Substitutions in a nanobody directed at an HPt domain

The target was a histidine-containing phosphotransfer (HPt) domain-containing protein from an unclassified Mucilaginibacter.

Target sequence: MNANKPYDLTTIYAISDNNPEFLEKLLLVFTDAVSADIISLKAAANDNNWPEVGQLAHKIKPSLSHFGITSLTDVIRGLEHNSGTDSAYLKAMVNQLDNVMGNVLMGLKEEFPAVFK

Starting nanobody, numbered sequentially like the target: QVQLVESGGGLVQAGGSLRLSCAASGFTDDTLFLAWYRQAPGKEREWVAAIILANNRPRYADSVKGRFTISRDNAKNTVYLQMNSLKPEDTAVYYCNVMYSSFRVSEFDYWGQGTQVTVSA

Here is the predicted structure of the unmutated complex.
């Protein structure tokens, strides 16, 4: 993993098997899905709807593995299994998720400008 | 709500074989791939194998090439991981996961509970 990148695409490259159209599809689906899920997760957190935050964290978690976003492993697990955790702490974890994913999306756009125009 | 259920794990001696199953309550035409990951205690989850559902093309991590085979049962919503020539370093909880082109909330469960594989020396 590149020390300056918030993601590691080794798995995605292996799965795409040198097929540039499939790689583009995986990148676009990931970024579209994660952006939508982050928006919903933040809205649920603002409403203190922690069961919904947990469901969205559960949904996002596999994509973090596929795209090698290992800095969020503990954050996403904590948001998924949030019963009994202080709400101010959970909202801080949501902010961390949002910040890291913003960096991921920016990094992908920089690395693949033809995919994201 | 769709769930992924892994099964087929167990205890086996080195050199042995196991077949893991990943059953989903509903794969759809927008399923891009199914992947197997594994996680040993105290280690990060690592990718093992994947099958691209559009053409059933398998992909493998270097550590398992030639020993593991991923396959799909077209009549059922099930993907298999045949694990041969097992080594103690294959000991882990194995998880399956799918990536879909759909991104709607709560439509599908993307991780199962995992199945333990233990390979004794």
């Amino acid at each position: 993993m590149n020390a300056n990148k918030p993601y590691d695409l080794t798995t995605i490259y292996a799965i795409s098997d040198n097929n540039p159209e499939f790689l583009e599809k995986l990148l676009l689906v990931f970024t579209d899905a994660v952006s939508a899920d982050i928006i919903s997760l933040k809205a649920a957190a603002n409403d203190n709807n922690w069961p919904e935050v947990g469901q969205l964290a559960h949904k996002i978690k596999p994509s973090l593995s596929h795209f090698g976003i290992t800095s969020l492993t503990d954050v996403i697990r904590g948001l998924e299994h949030n019963s009994g955790t202080d709400s101010a702490y959970l909202k801080a974890m949501v902010n961390q998720l949002d910040n890291v994913m913003g960096n991921v999306l920016m990094g992908l756009k920089e690395e693949f400008p033809a995919v994201f125009k | 709500q769709v769930q992924l259920v892994e099964s087929g794990g167990g205890l086996v001696q080195a050199g042995g074989s196991l077949r893991l199953s990943c059953a989903a309550s509903g794969f759809t035409d927008d399923t891009l791939f199914l992947a197997w990951y594994r996680q040993a205690p105290g280690k990060e989850r690592e990718w093992v194998a994947a099958i691209i559902l559009a053409n059933n093309r398998p992909r493998y991590a270097d550590s398992v090439k030639g020993r593991f085979t991923i396959s799909r049962d077209n009549a059922k919503n099930t993907v298999y991981l045949q694990m041969n020539s097992l080594k103690p370093e294959d000991t882990a909880v194995y998880y399956c996961n799918v990536m879909y082109s759909s991104f709607r909330v709560s439509e599908f469960d993307y991780w199962g509970q995992g199945t333990q594989v233990t390979v004794s020396a």

All structures and binding effects were predicted from modelled interfaces, and none was measured.

The first variant combined F to L at position 33, A to G at 50, R to K at 57 and R to E at 104. F33 had packed against target I15, L26 and H66, and A50 against I15. R57 had formed a salt bridge with target D17, and the R104 backbone a hydrogen bond with target K59. For this set, the model expected binding to fall sharply. No reliable pose emerged. Smaller side chains may have left gaps around target I15, though no substitution was isolated.

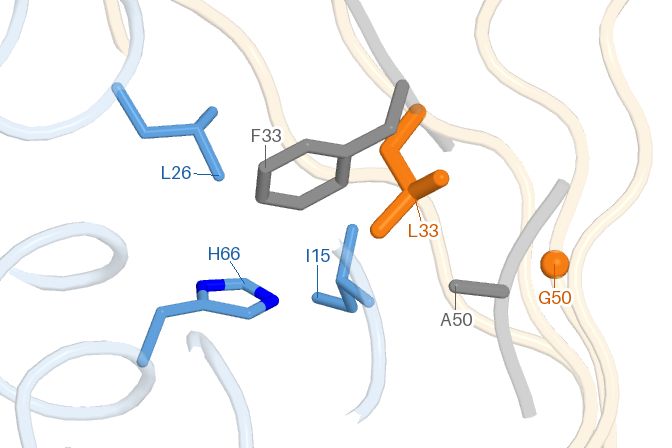
F to L at 33 and A to G at 50, with old side chains gray, new ones orange and target I15, L26 and H66 blue. These views use one predicted model apiece and draw its polar contacts as dashes; the discussion ignores those that don't recur across predictions.

Variant 2 made F to L at position 33, R to K at 59 and F to L at 103. Binder R59 had engaged target A14, I15 and D17, while F103 had contacted target A33, A36 and K59. With these in place, predicted binding fell steeply, and the complex could not be modelled confidently. Leucine at 33 was shared with the previous variant, making loss of that ring a suspect.

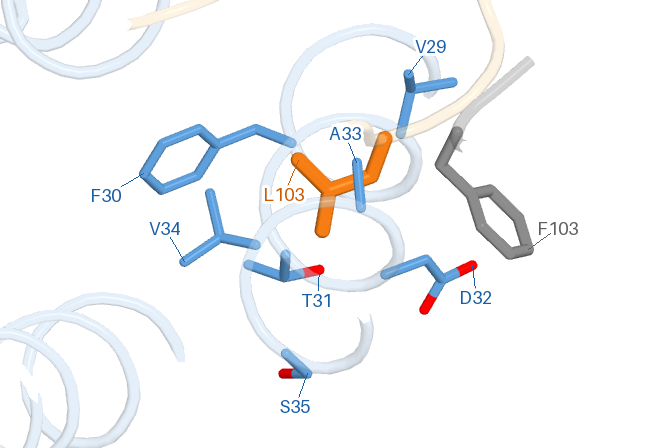
F to L at 103, overlaid on the earlier pose, with target V29 to S35.

Variant 3 carried F to W at position 33, Y to K at 100 and D to Y at 109. In CDR3, Y100 had only grazed target V29, and D109 had hydrogen-bonded to target H58. Adding these was predicted to make binding much weaker. The pose was uncertain, and tryptophan may have crowded the site that F33 filled. The starting design remained the current lead.

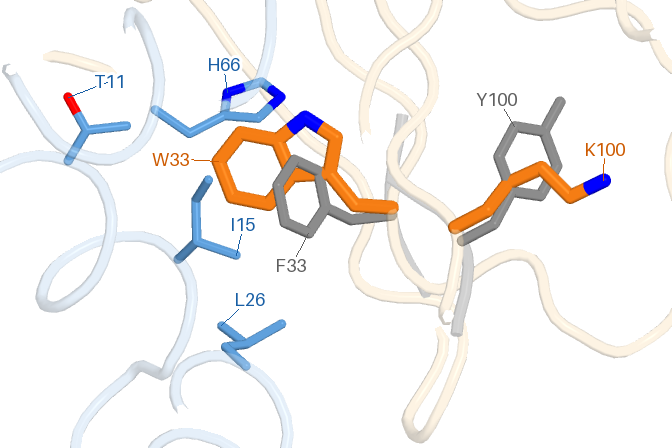
F to W at 33 and Y to K at 100, overlaid on the earlier pose, with target T11, I15, L26 and H66.

Variant 4 changed only I to R at position 52, a CDR2 residue resting on target I15 and F22. For this substitution, the model expected binding to fall. Without a dependable pose, contacts could not explain why arginine was unfavorable in this background.

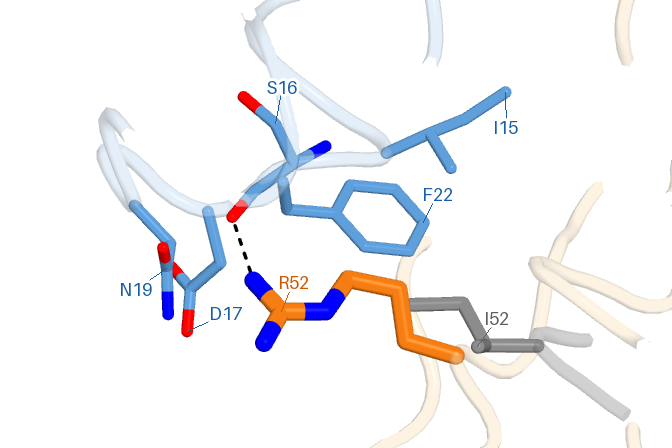
I to R at 52, with target I15, S16, D17, N19 and F22.

Variant 5 altered CDR3 by M to L at position 99, Y to N at 100, D to E at 109 and Y to N at 110. M99 had packed against target L26, V29 and F30, and Y110 against target K59 and P62. With all four in place, predicted binding dropped sharply and no clear pose remained. Reduced hydrophobic coverage was a possible cause.

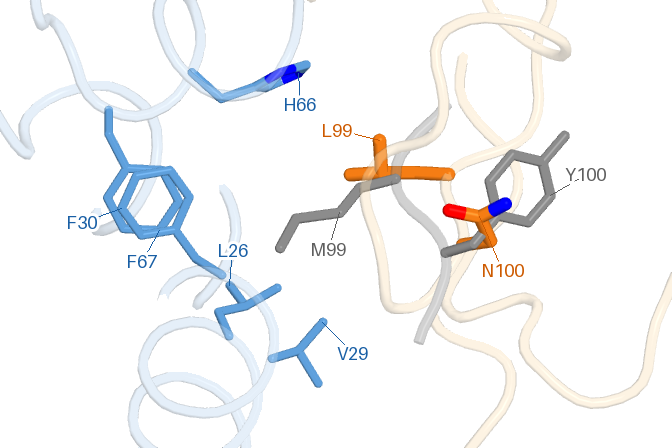
M to L at 99 and Y to N at 100, with target L26, V29, F30, H66 and F67.

Variant 6 made M to F at position 99 alone, over the same hydrophobic patch. Adding it was expected to make binding tighter, and the variant became the current lead. F99 kept the methionine's contacts and also reached target H66 and F67. Binder F103 gained contact with target V29, while D109 stopped packing on target H58. The broad, rigid ring probably filled the patch more completely.

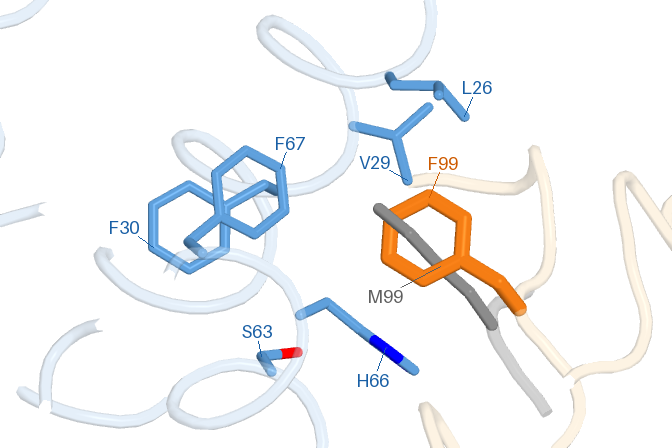
M to F at 99, with target L26, V29, F30, S63, H66 and F67.

Variant 7 combined I to R at position 52, L to E at 53 and V to P at 105. In the current lead, I52 touched target F22, L53 had no consistent partner, and V105 brushed target K59. For this set, the model expected binding to rise, and all three were carried forward. R52 lay along target I15, S16 and F22 and hydrogen-bonded to the S16 backbone. P105 met target A36, while E53 made no lasting contact. Framework E44 gained a hydrogen bond to target T73, and binder N97 lost one to target H66. Since arginine alone had been unfavorable, its effect apparently depended on context, perhaps F99, the neighboring glutamate or a proline-stiffened CDR3.

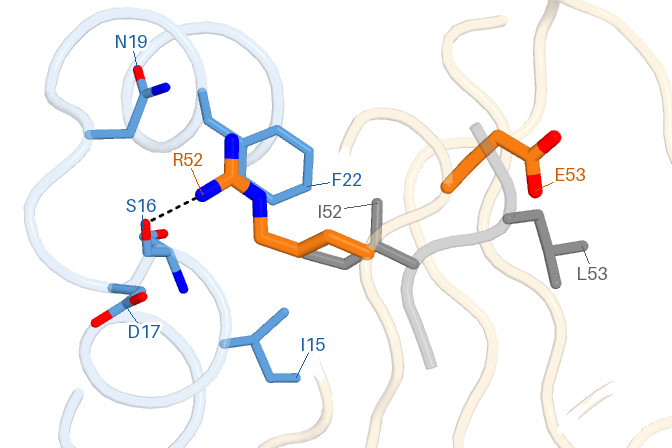
I to R at 52 and L to E at 53, with target I15, S16, D17, N19 and F22.

Variant 8 introduced T to I at position 31, Y to A at 100 and S to D at 101. Binder T31 had no regular contact, and the other two only skimmed target V29. With these in place, predicted binding rose, giving a new current lead. D101 formed a salt bridge with target K25, whereas I31 and A100 added no contacts. The charge pair was the likeliest contributor, although it was not tested alone.

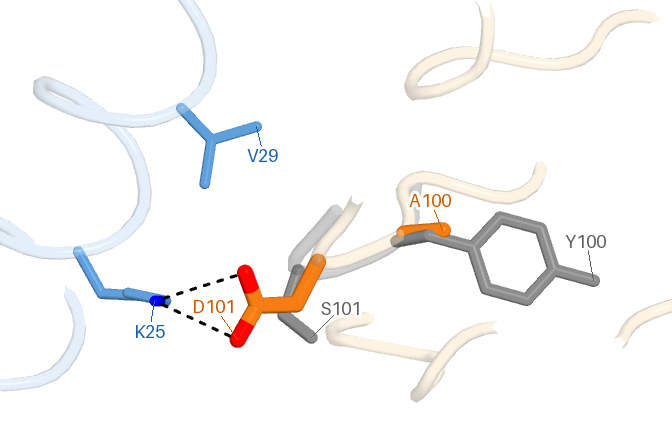
S to D at 101 and Y to A at 100, with target K25 and V29.

Variant 9 made R to K at position 59, D to T at 101, P to Y at 105 and F to Y at 108. Binder R59 had bonded to target D17 and the A14 backbone, D101 had paired with target K25, P105 had touched target A33, and F108 had covered target V29, F30 and A33. Adding these was predicted to weaken binding, so they were dropped. The lysine kept the D17 salt bridge but lost the backbone bond, and T101 exchanged its charge pair for contact with target V29. Those losses may have outweighed Y105 packing on target D32 and A36 and Y108 hydrogen-bonding to target S63.

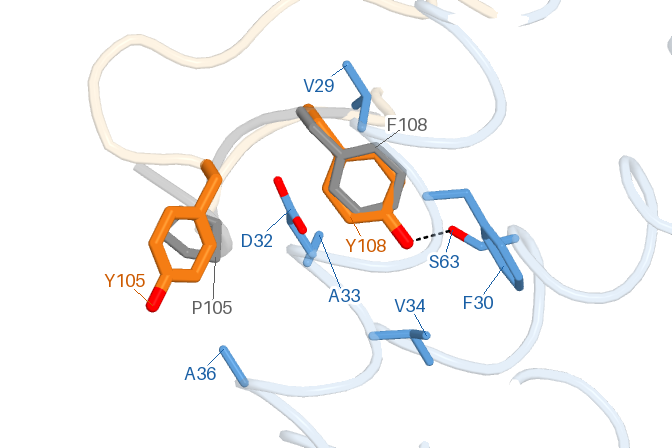
F to Y at 108 and P to Y at 105, with target V29, F30, D32, A33, V34, A36 and S63.

Variant 10 changed R to H at position 52, where arginine had contacted target I15, F22 and the S16 backbone. For this substitution, the model expected a large fall in binding. H52 retained only F22, and framework Y37 and E44 lost interactions with target S65, T70 and T73. Histidine seemed unable to match the arginine's reach, possibly shifting the whole nanobody.

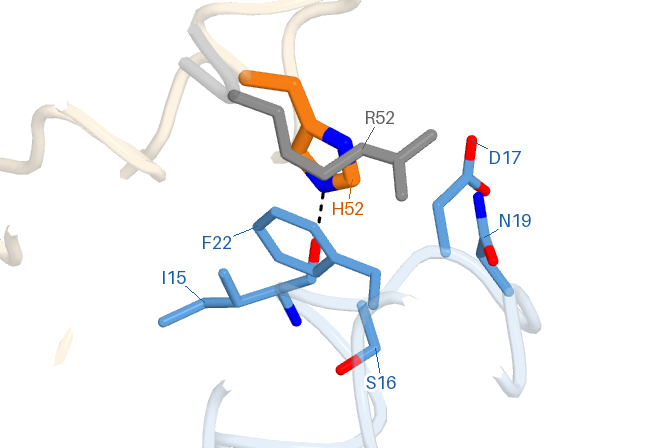
R to H at 52, with target I15, S16, D17, N19 and F22.

Variant 11 combined R to S at position 52, P to V at 105 and D to E at 109. R52 and P105 sat as before, while D109 by now hydrogen-bonded to target S63 and H66. With these in place, predicted binding fell greatly, and no pose was trustworthy. Serine was probably too short to replace arginine, and glutamate may have overshot the aspartate's partners.

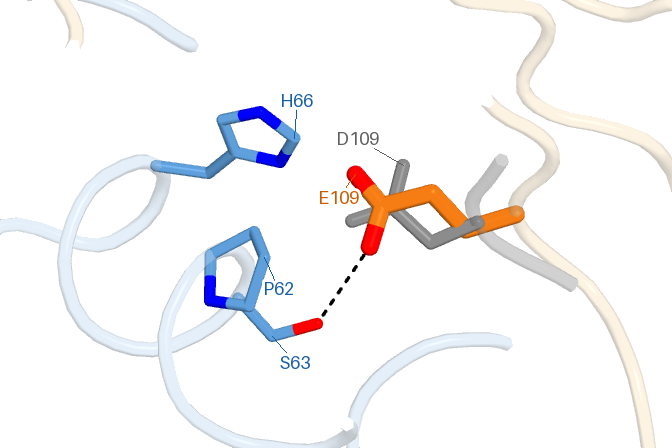
D to E at 109, with target P62, S63 and H66.

Variant 12 carried R to S at position 57, N to H at 97, F to I at 99 and D to S at 109. The old residues had respectively paired with target D17, grazed H66, covered L26, V29 and H66, and bonded to S63 and H66. Adding these was expected to make binding far weaker. The model found no convincing arrangement, plausibly because a salt bridge and aromatic packing were removed together.

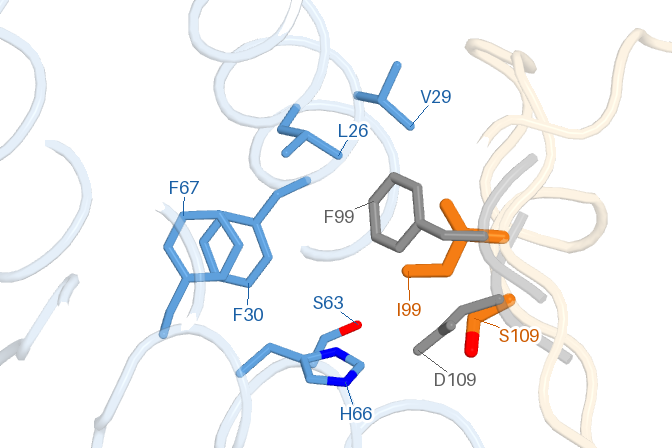
F to I at 99 and D to S at 109, with target L26, V29, F30, S63, H66 and F67.

Variant 13 made only L to T at position 32, a CDR1 residue packed against target F22, K25 and L26. For this substitution, the model expected binding to fall steeply. The pose became unreliable, suggesting that a short, polar side chain could not cover this largely nonpolar surface.

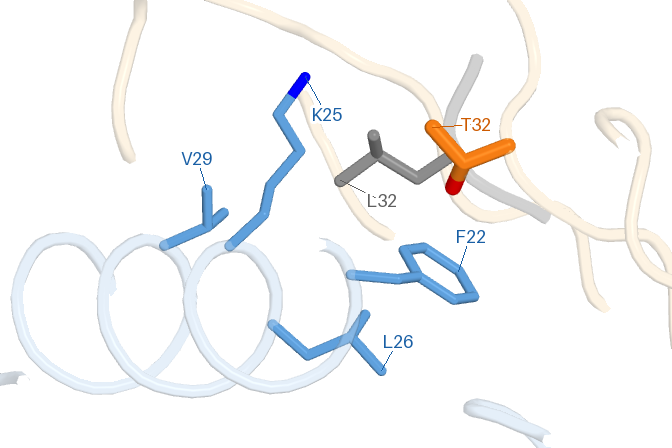
L to T at 32, with target F22, K25, L26 and V29.

Variant 14 changed F to P at position 103, which had no persistent target contact in the current lead. With proline in place, predicted binding stayed about level, and the substitution was not kept. P103 also lacked a partner, and the binder's S106 backbone lost its hydrogen bond to target K59. Neither that bond nor the ring appeared essential here.

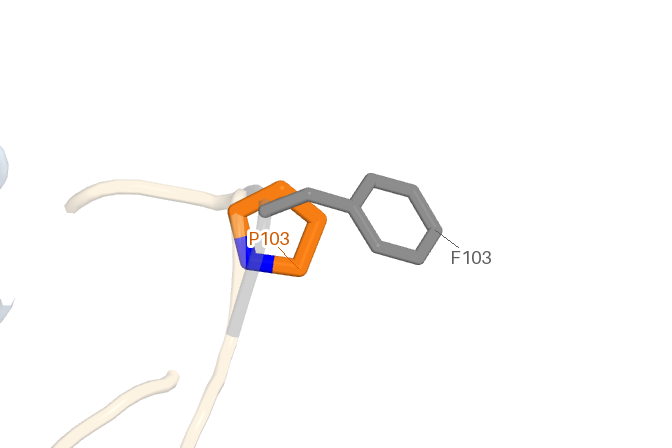
F to P at 103, with no target residue near enough to draw.

Variant 15 combined L to I at position 32, F to M at 33, D to S at 101 and S to A at 106. Binder L32 and F33 had jointly covered target I15, F22, K25, L26 and H66, while D101 and S106 had engaged target K25 and K59, respectively. Adding these was predicted to make binding much weaker. No firm pose resulted. Altered CDR1 shape and the missing charge could both have mattered.

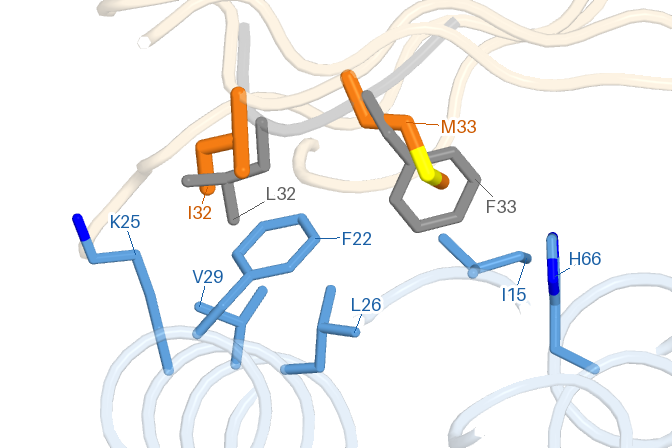
L to I at 32 and F to M at 33, with target I15, F22, K25, L26, V29 and H66.

Variant 16 made A to E at position 54, R to D at 104, S to D at 106 and F to Y at 108. A54 and R104 had lacked stable contacts, the S106 backbone had bonded to target K59, and F108 had covered target V29, F30 and A33. For this set, the model expected binding to rise, and it became the current lead. E54 hydrogen-bonded to target N19, and D106 formed a salt bridge with target K59 despite lying near the like-charged target D37. Y108 kept its packing and bonded to target S63. D104 had no partner, while binder F103 settled onto target L28, V29 and D32. The added polar interactions probably helped, but their shares were unresolved, and Y108 had also appeared in the less favorable variant 9.

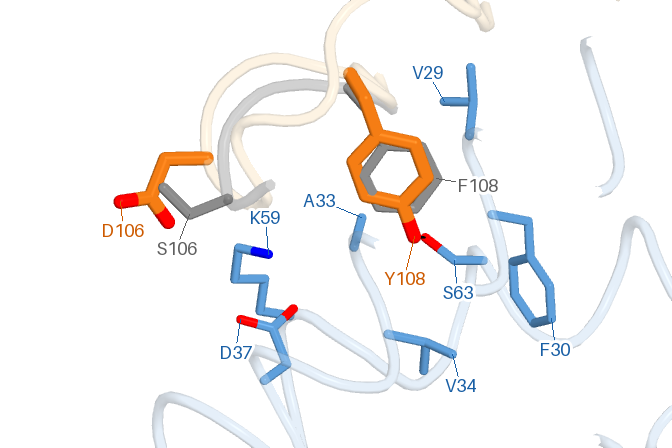
F to Y at 108 and S to D at 106, with target V29, F30, A33, V34, D37, K59 and S63.

Variant 17 carried R to W at position 52, F to I at 99 and D to T at 109. R52 had engaged target I15, S16 and F22, F99 had covered target L26, V29 and H66, and D109 had bonded to target S63 and H66. With these in place, predicted binding fell sharply. No credible pose was obtained, perhaps because packing and hydrogen bonds were disturbed at several sites at once.

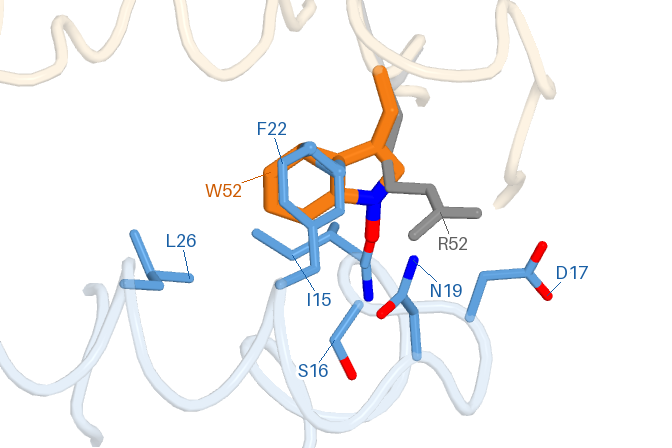
R to W at 52, with target I15, S16, D17, N19, F22 and L26.

The best design overall was variant 16, which accumulated the substitutions of variants 6, 7 and 8. It had a confidently modelled interface and was predicted to bind far better than the start.

Final sequence: QVQLVESGGGLVQAGGSLRLSCAASGFTDDILFLAWYRQAPGKEREWVAAIREENNRPRYADSVKGRFTISRDNAKNTVYLQMNSLKPEDTAVYYCNVFADSFDPDEYDYWGQGTQVTVSA

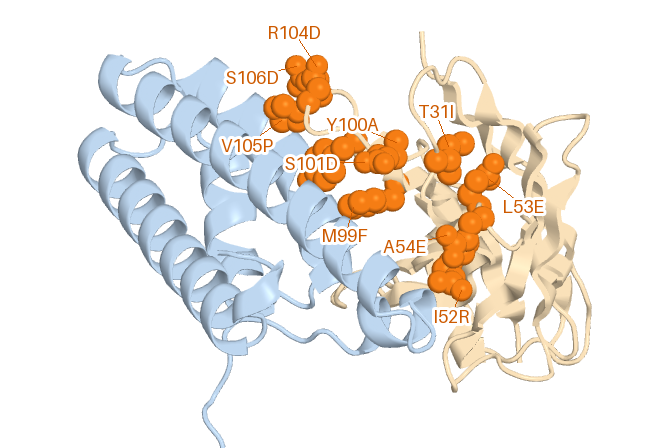
The final complex, with the target pale blue, the binder pale orange and side chains differing from the start as orange spheres.

Overall, the predictions favored close hydrophobic coverage of target I15, F22, L26, V29 and H66 by binder L32, F33 and F99, supported by framework Y37 and W47. Single substitutions gave the clearest evidence for leucine at 32, phenylalanine at 99 and, in the later background only, arginine over histidine at 52. Around this core, the favored designs matched the target's charges, with binder R57 and R59 at D17, D101 at K25 and D106 at K59. Binder E54 hydrogen-bonded to target N19, and Y108 and D109 to target S63, although these polar preferences rested on combined substitutions. Position 103 tolerated proline when tested. The predictions argued against shortening binder residues 32 or 52 and against combinations that replaced F33 or D109, put leucine or isoleucine at 99, or removed salt bridges.